# Nanobody substitutions against a CID domain-containing protein

The target is a CID domain-containing protein from Caenorhabditis japonica.

Target sequence, possibly a single domain: MLLKSAISAGTDEKRVALFYVMNDVVQKAKMKHADMLIPAFQPAVLTAVGIGRKQDKVKLVMKRCIQIFKSRNVFSPASITAMENLLGAF

Starting nanobody, numbered sequentially rather than by an antibody scheme: QVQLVESGGGLVRPGGSLRLSCAASGSTSNIFSTGWYRQAPGKQRELVARIYEEDITIYADSVKGRFTISRDNAKNAVYLQMNSLKPEDTAVYYCNAFVLTEDYEEYWGQGTQVTVSS

Structure prediction before any mutation:
Amino acid sequence: MLLKSAISAGTDEKRVALFYVMNDVVQKAKMKHADMLIPAFQPAVLTAVGIGRKQDKVKLVMKRCIQIFKSRNVFSPASITAMENLLGAF
Amino acid sequence: QVQLVESGGGLVRPGGSLRLSCAASGSTSNIFSTGWYRQAPGKQRELVARIYEEDITIYADSVKGRFTISRDNAKNAVYLQMNSLKPEDTAVYYCNAFVLTEDYEEYWGQGTQVTVSS
């Protein structure tokens, strides 16, 4: 939902801001042990990575966030692999 | 570990301005984002503004055009410039930081009071 709003706005800055907001939501959900909600974010994360990987500054932040997703087991290994592959296409 | 200290609150008339400061100390190099939240008596704490890496910002709709969040990395400080203040802006304002390392951690300041009244 938030990522669709960023795409509609049409600016890279807004797209990045909404990725950060989505990351905040996902990380807080993990902190509060609401793990059943987290898989629903996977399509939104992959969409955001596909858009944001084109901007070097955004790519670096996304790489950091995905590494934290991996180390904290926020998403499944398969989901992490998909995110890493999409981001690393640069 | 990160410590956050707010300053700059006070009493101001409607239409006035205040600038809040949030000074961060400790392991500040891993701060992912810093934000301002506010809580009026009897209400839930709400986001006002947040600043991320590369100075990407977000604002609550109620403050857009009136408030500006900014950062001075040399001073490890984040500011909230509040213009055109309204009685509805009266609240305790809290600084918040998220830190991204191997863990995701959240830190809060103790808050600073802003009162907008005749």

All structures and binding changes here are computed predictions, not measurements.

## p.Glu106Thr

Q: How does p.Glu106Thr, in the binder's CDR3, compare with the starting design?

A: It is predicted to impair binding. Glu106 forms a salt bridge with the target's Lys28, whereas the mutant cannot be placed reliably. Threonine is short and neutral, so losing the charge pair is the likely cost.

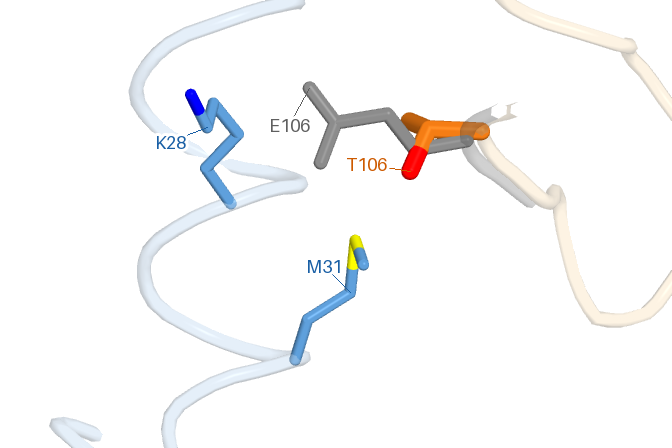
Binder p.Glu106Thr, overlaid on the earlier pose, with the old side chain gray, the new one orange and target Lys28 and Met31 blue. Here and below, any dashes link polar atoms that lie close in one sampled model; the text follows the consensus of the predictions, so the two can differ.

## p.Leu100Tyr

Q: What does p.Leu100Tyr do in CDR3?

A: It comes out ahead in the prediction and becomes the current lead. Leucine packs against the target's Ile68. Tyrosine keeps that contact, reaches target Arg72 and hydrogen-bonds to target Ser71. A ring tipped with a hydroxyl seems to suit this partly polar helix surface, although binder Phe98 loses contact with target Lys28.

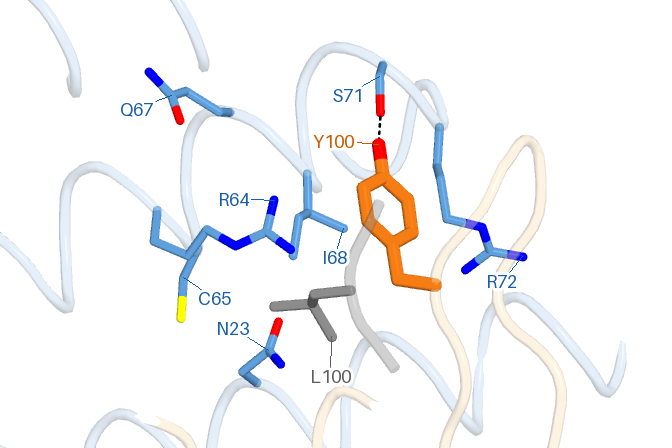
Binder p.Leu100Tyr beside target Ile68, Ser71 and Arg72.

## p.Phe32Tyr, p.Ile58Leu and p.Tyr104Gly

Q: How do p.Phe32Tyr (CDR1), p.Ile58Leu (CDR2) and p.Tyr104Gly (CDR3) fare together?

A: The calculation strongly disfavors them. In the current lead, Phe32 rests on target Tyr20 and Ile68, and Ile58 on target Ala17 and Val21. Tyr104 hydrogen-bonds to target Asn23 and lies against Gln27, Met31, Ile68 and Arg72. The mutant has no dependable pose. Removing the ring at 104 is a plausible cause, but is not isolated here.

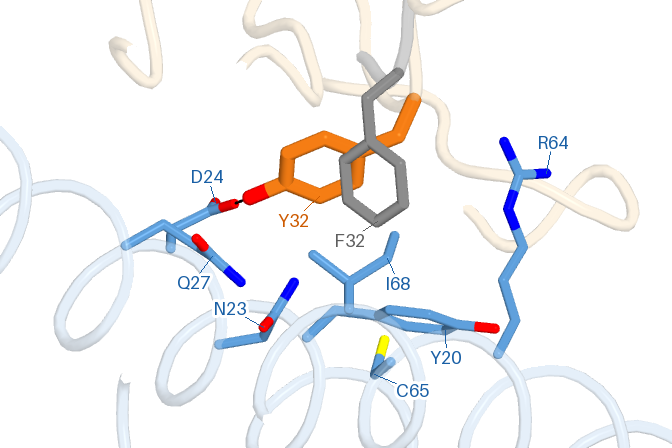
Binder p.Phe32Tyr beside target Tyr20 and Ile68.

## p.Arg50Tyr, p.Tyr52Phe and p.Asp103Glu

Q: What follows from p.Arg50Tyr and p.Tyr52Phe in CDR2, with p.Asp103Glu in CDR3?

A: The mutant scores far below the current lead, and its placement is uncertain. Binder Arg50 only grazes target Asp24, Tyr52 packs against target Tyr20 and Asp24 and hydrogen-bonds to the latter, and Asp103 pairs with target Arg72. Losing both a hydroxyl and a positive charge near the acidic Asp24 may be responsible.

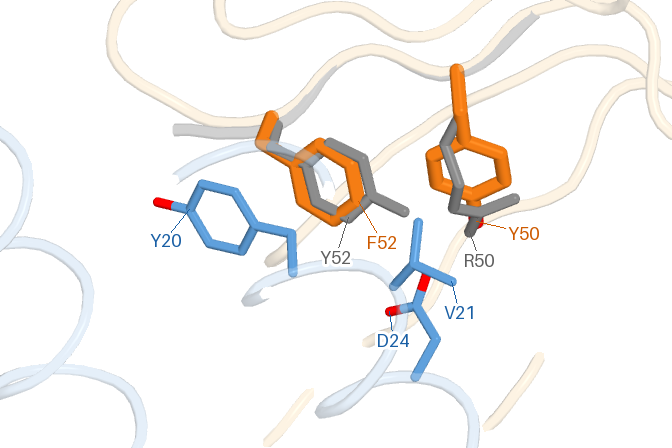
Binder p.Tyr52Phe and p.Arg50Tyr, overlaid on the earlier pose, beside target Tyr20, Val21 and Asp24.

## p.Tyr104Trp

Q: What is the effect of p.Tyr104Trp alone?

A: By the model, this mutant is much less likely to bind. Tyrosine's hydrogen bond to target Asn23 and its broad packing give way to no reliable pose. The larger indole, which has no hydroxyl, may fit poorly among these particular neighbours.

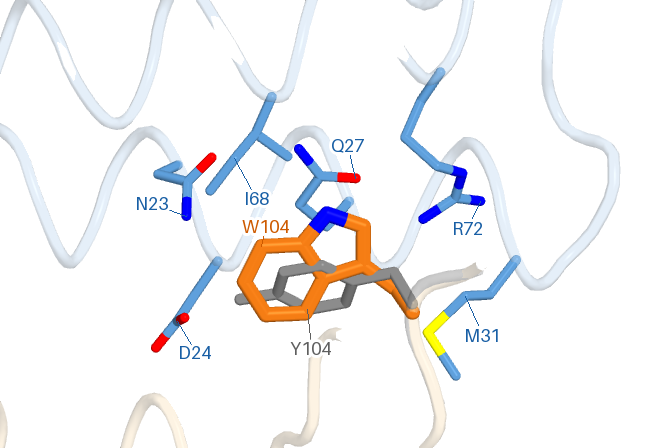
Binder p.Tyr104Trp beside target Asn23, Gln27, Met31, Ile68 and Arg72.

## p.Tyr52Thr, p.Tyr100Thr and p.Asp103Arg

Q: How does the combination of p.Tyr52Thr, p.Tyr100Thr and p.Asp103Arg rank?

A: It falls far behind in the prediction, without a trustworthy pose. Threonines are probably too short to replace the tyrosines that reach target Asp24 and Ser71, and arginine puts a like charge where Asp103 pairs with target Arg72. Any of these could contribute.

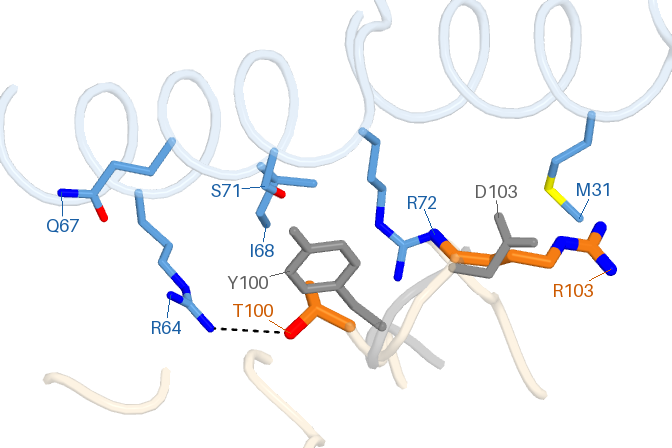
Binder p.Tyr100Thr and p.Asp103Arg beside target Ile68, Ser71 and Arg72.

## p.Ile56Thr, p.Phe98Asn and p.Tyr104Trp

Q: What happens when p.Ile56Thr (CDR2) and p.Phe98Asn (CDR3) accompany p.Tyr104Trp?

A: The mutant scores about level with the current lead, which stays. Thr56 keeps target Ala17 and Tyr20 but loses Val16. Asn98 hydrogen-bonds to target Asp24, where phenylalanine only packs, and Trp104 retains just target Gln27. Nearby contacts shift, with binder Arg50 gaining a salt bridge to that same Asp24. The accompanying substitutions apparently offset tryptophan's cost.

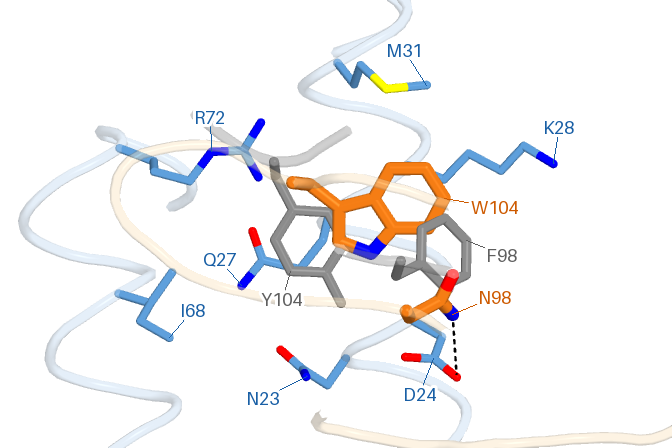
Binder p.Tyr104Trp and p.Phe98Asn beside target Asp24, Gln27 and Lys28.

## p.Tyr104Ser

Q: How does the binder respond to p.Tyr104Ser?

A: The substitution is predicted to impair binding severely, and no clear pose emerges. Serine keeps a hydroxyl, but presumably cannot reach target Asn23 or cover Met31 and Ile68 as the ring does.

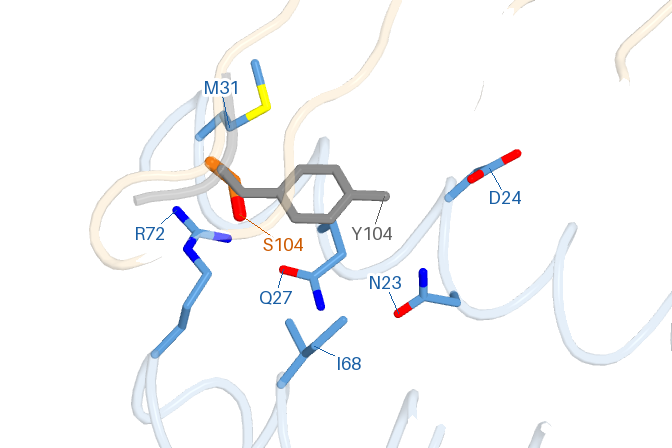
Binder p.Tyr104Ser, overlaid on the earlier pose, beside target Asn23, Met31 and Ile68.

## p.Glu53Asp, p.Asp103Trp and p.Tyr104Asn

Q: Where do p.Glu53Asp (CDR2), p.Asp103Trp and p.Tyr104Asn leave the design?

A: They leave it far behind in the prediction, with no secure placement. The mutant shortens the acid that pairs with target Arg64, removes the one that pairs with target Arg72, and gives up the ring at 104. Their separate costs are unknown.

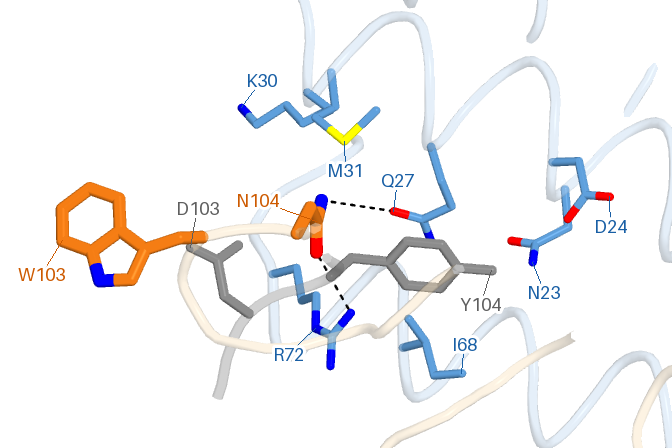
Binder p.Tyr104Asn and p.Asp103Trp beside target Gln27, Met31 and Arg72.

## p.Ile56Thr

Q: What does p.Ile56Thr do by itself?

A: It is favored by the calculation and joins Tyr100 in the current lead. Threonine, branched like isoleucine but smaller and more polar, touches the same target residues: Val16, Ala17 and Tyr20. The contacts therefore do not explain the gain.

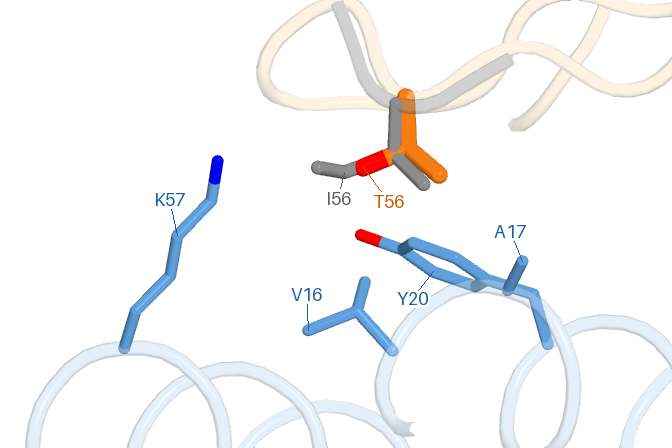
Binder p.Ile56Thr beside target Val16, Ala17 and Tyr20.

## p.Tyr100Trp

Q: How does p.Tyr100Trp compare with the current lead?

A: It scores below it. Tryptophan keeps target Ile68 and picks up Arg64 and Gln67, but gives up the packing on Arg72 and the hydrogen bond to Ser71. Since leucine also lacks those contacts, they seem to matter more than bulk.

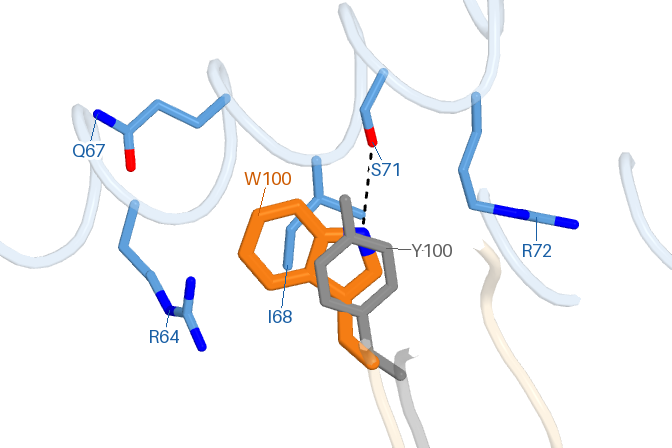
Binder p.Tyr100Trp beside target Arg64, Gln67, Ile68, Ser71 and Arg72.

## p.Glu54Gly, p.Glu102Gly and p.Tyr104Trp

Q: What comes of combining p.Glu54Gly (CDR2) and p.Glu102Gly (CDR3) with p.Tyr104Trp?

A: The mutant is heavily disfavored by the calculation, and its pose is unresolved. Binder Glu54 only brushes target Tyr20 and Val61, and Glu102 target Arg72, so little direct contact is at stake there. Tryptophan replacing the well-packed Tyr104 could account for the drop, though glycines may also loosen the loops.

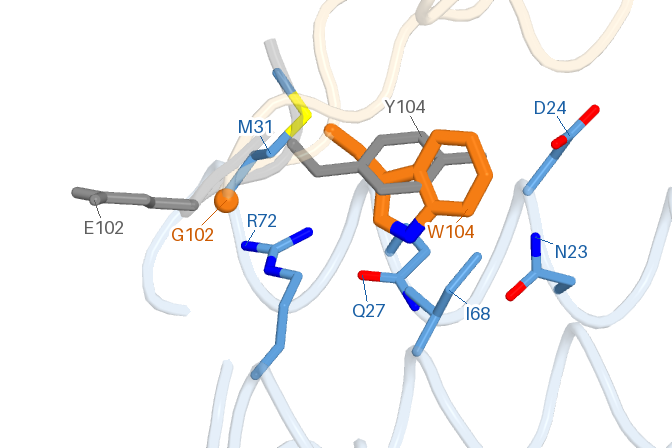
Binder p.Tyr104Trp and p.Glu102Gly beside target Gln27, Met31 and Arg72.

## p.Glu53Ala

Q: What is the result of p.Glu53Ala?

A: The model makes binding far less likely and finds no reliable pose. Glu53 forms a salt bridge with target Arg64 and a backbone hydrogen bond with target Tyr20. Alanine still has a backbone, so the missing charge pair is the likelier explanation.

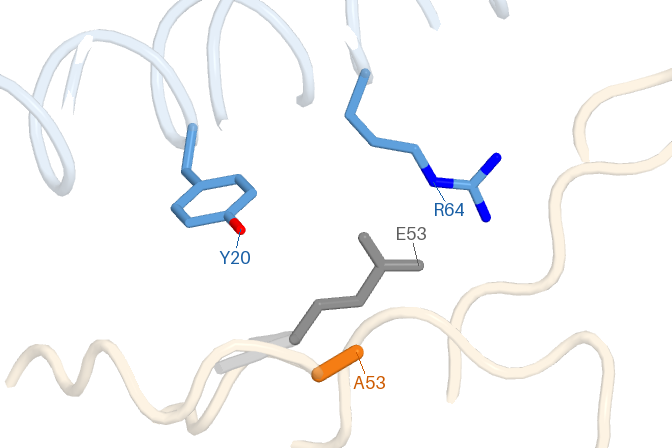
Binder p.Glu53Ala, overlaid on the earlier pose, beside target Tyr20 and Arg64.

## p.Phe32Thr

Q: How does p.Phe32Thr fare in CDR1?

A: It scores far below the current lead. Phenylalanine lies against target Tyr20 and Ile68, whereas threonine makes no consistent contact. A large nonpolar ring seems necessary to bridge these two helix residues.

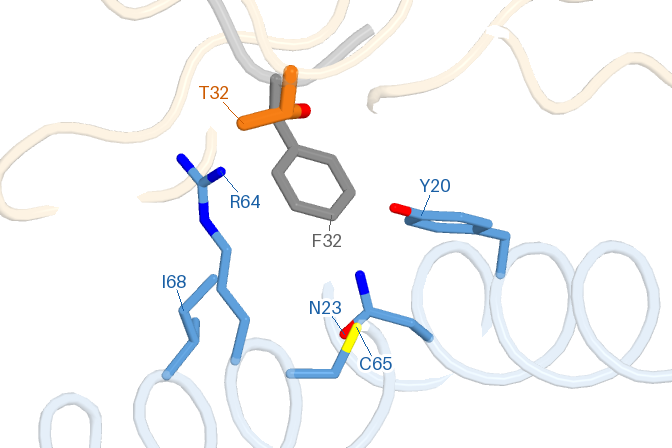
Binder p.Phe32Thr beside target Tyr20 and Ile68.

## p.Glu102Gly, p.Tyr104Trp and p.Glu105Tyr

Q: What do p.Glu102Gly, p.Tyr104Trp and p.Glu105Tyr do together in CDR3?

A: They are predicted to impair binding sharply, leaving the pose in doubt. Binder Glu102 and Glu105 make only glancing contact with target Arg72 and Met31, respectively. Losing Tyr104's contacts is again the main suspect, though it is not isolated.

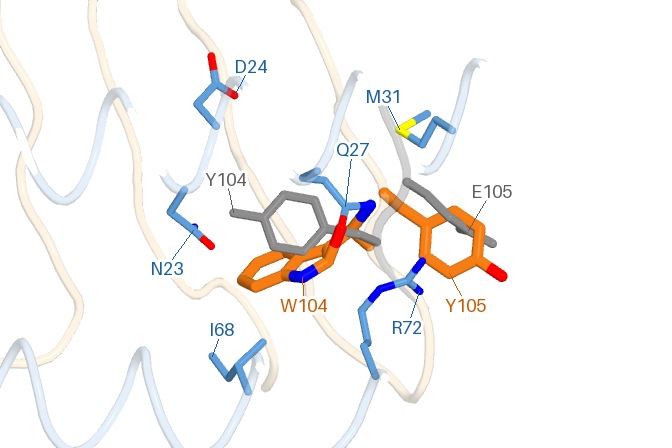
Binder p.Tyr104Trp and p.Glu105Tyr beside target Gln27, Met31 and Ile68.

## p.Asp103Glu

Q: What does p.Asp103Glu do alone?

A: Predicted binding is essentially unchanged, and the current lead keeps Asp103. Both acids form the salt bridge with target Arg72, so either length seems acceptable. This suggests that the earlier drop with Glu103 comes from the substitutions at 50 and 52.

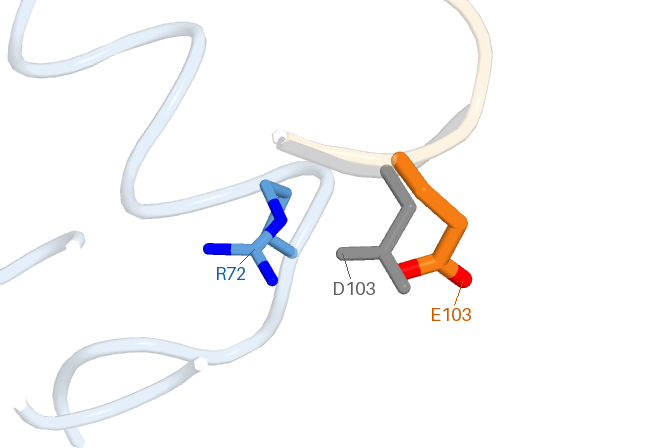
Binder p.Asp103Glu beside target Arg72.

## p.Tyr104Lys

Q: How does p.Tyr104Lys rank?

A: It comes out far behind in the prediction, with no convincing placement. Lysine is long but lacks the flat face that tyrosine lays against target Met31 and Ile68, and its charge may be repelled by target Arg72.

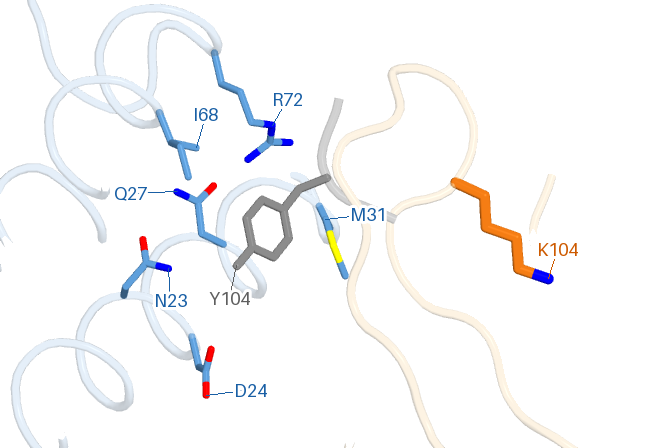
Binder p.Tyr104Lys, overlaid on the earlier pose, beside target Met31, Ile68 and Arg72.

## p.Phe98Asn, p.Tyr104Trp and p.Glu105Tyr

Q: What is the outcome of p.Phe98Asn, p.Tyr104Trp and p.Glu105Tyr together?

A: The mutant scores above the current lead and replaces it. Trp104 keeps tyrosine's packing on target Gln27, Met31, Ile68 and Arg72, without the hydrogen bond to Asn23. Phe98 rests on target Met31, while Asn98 merely grazes target Asp24. Tyr105, like glutamate, only brushes that methionine.

These contacts do not explain the gain. Both mutants that tolerate Trp104 carry Asn98 along with Thr56, so the smaller residue at 98 may make room. This one differs from the earlier of the two only by Tyr105, which hints that it helps in this setting.

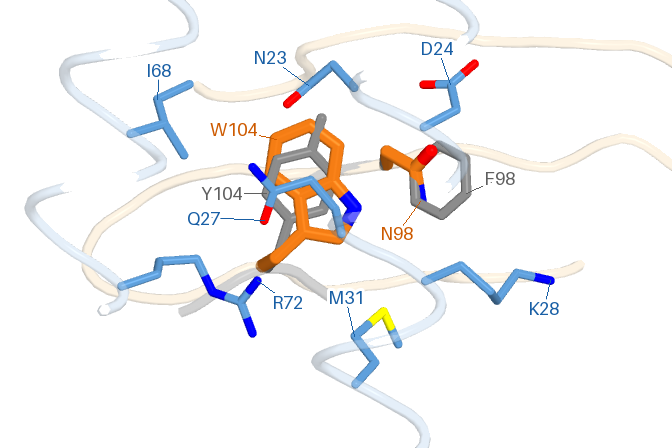
Binder p.Tyr104Trp and p.Phe98Asn beside target Asp24, Gln27, Met31, Ile68 and Arg72.

## The resulting design

The best design overall carries p.Ile56Thr, p.Phe98Asn, p.Leu100Tyr, p.Tyr104Trp and p.Glu105Tyr. It comes out far ahead of the start in the prediction, with moderate confidence in its interface.

Final sequence: QVQLVESGGGLVRPGGSLRLSCAASGSTSNIFSTGWYRQAPGKQRELVARIYEEDTTIYADSVKGRFTISRDNAKNAVYLQMNSLKPEDTAVYYCNANVYTEDWYEYWGQGTQVTVSS

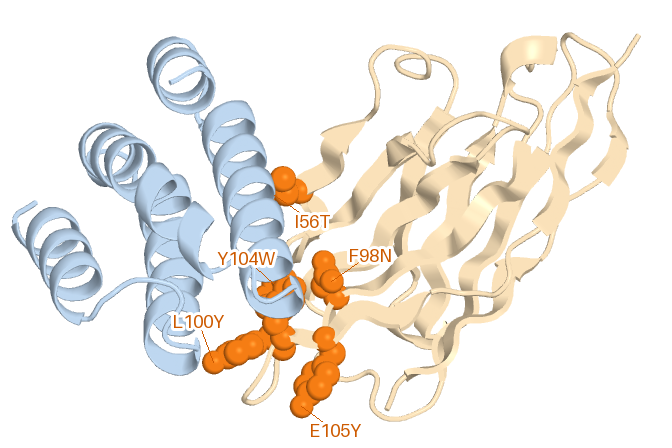
The final complex, with the target pale blue, the binder pale orange and side chains that differ from the start as orange spheres.

## What this target wants from a binder

The predictions favor aromatic side chains across the target's helices: Phe32 on target Tyr20 and Ile68, Tyr100 reaching target Ser71 and Arg72, and a ring at 104 covering target Gln27, Met31, Ile68 and Arg72. Tyr52, hydrogen-bonded to target Asp24, appears to belong with them, though it is never changed alone. Binder Thr56 and Ile58 cover the nonpolar patch around target Ala17.

They also favor acids at binder positions 53, 103 and 106, facing target Arg64, Arg72 and Lys28, with either acid serving at 103.

They disfavor neutral replacements for binder Glu53 or Glu106, threonine at 32, tryptophan at 100, and small or positively charged residues at 104. Tryptophan at 104 is favored only together with Asn98 and Tyr105, so those positions are best judged as a group.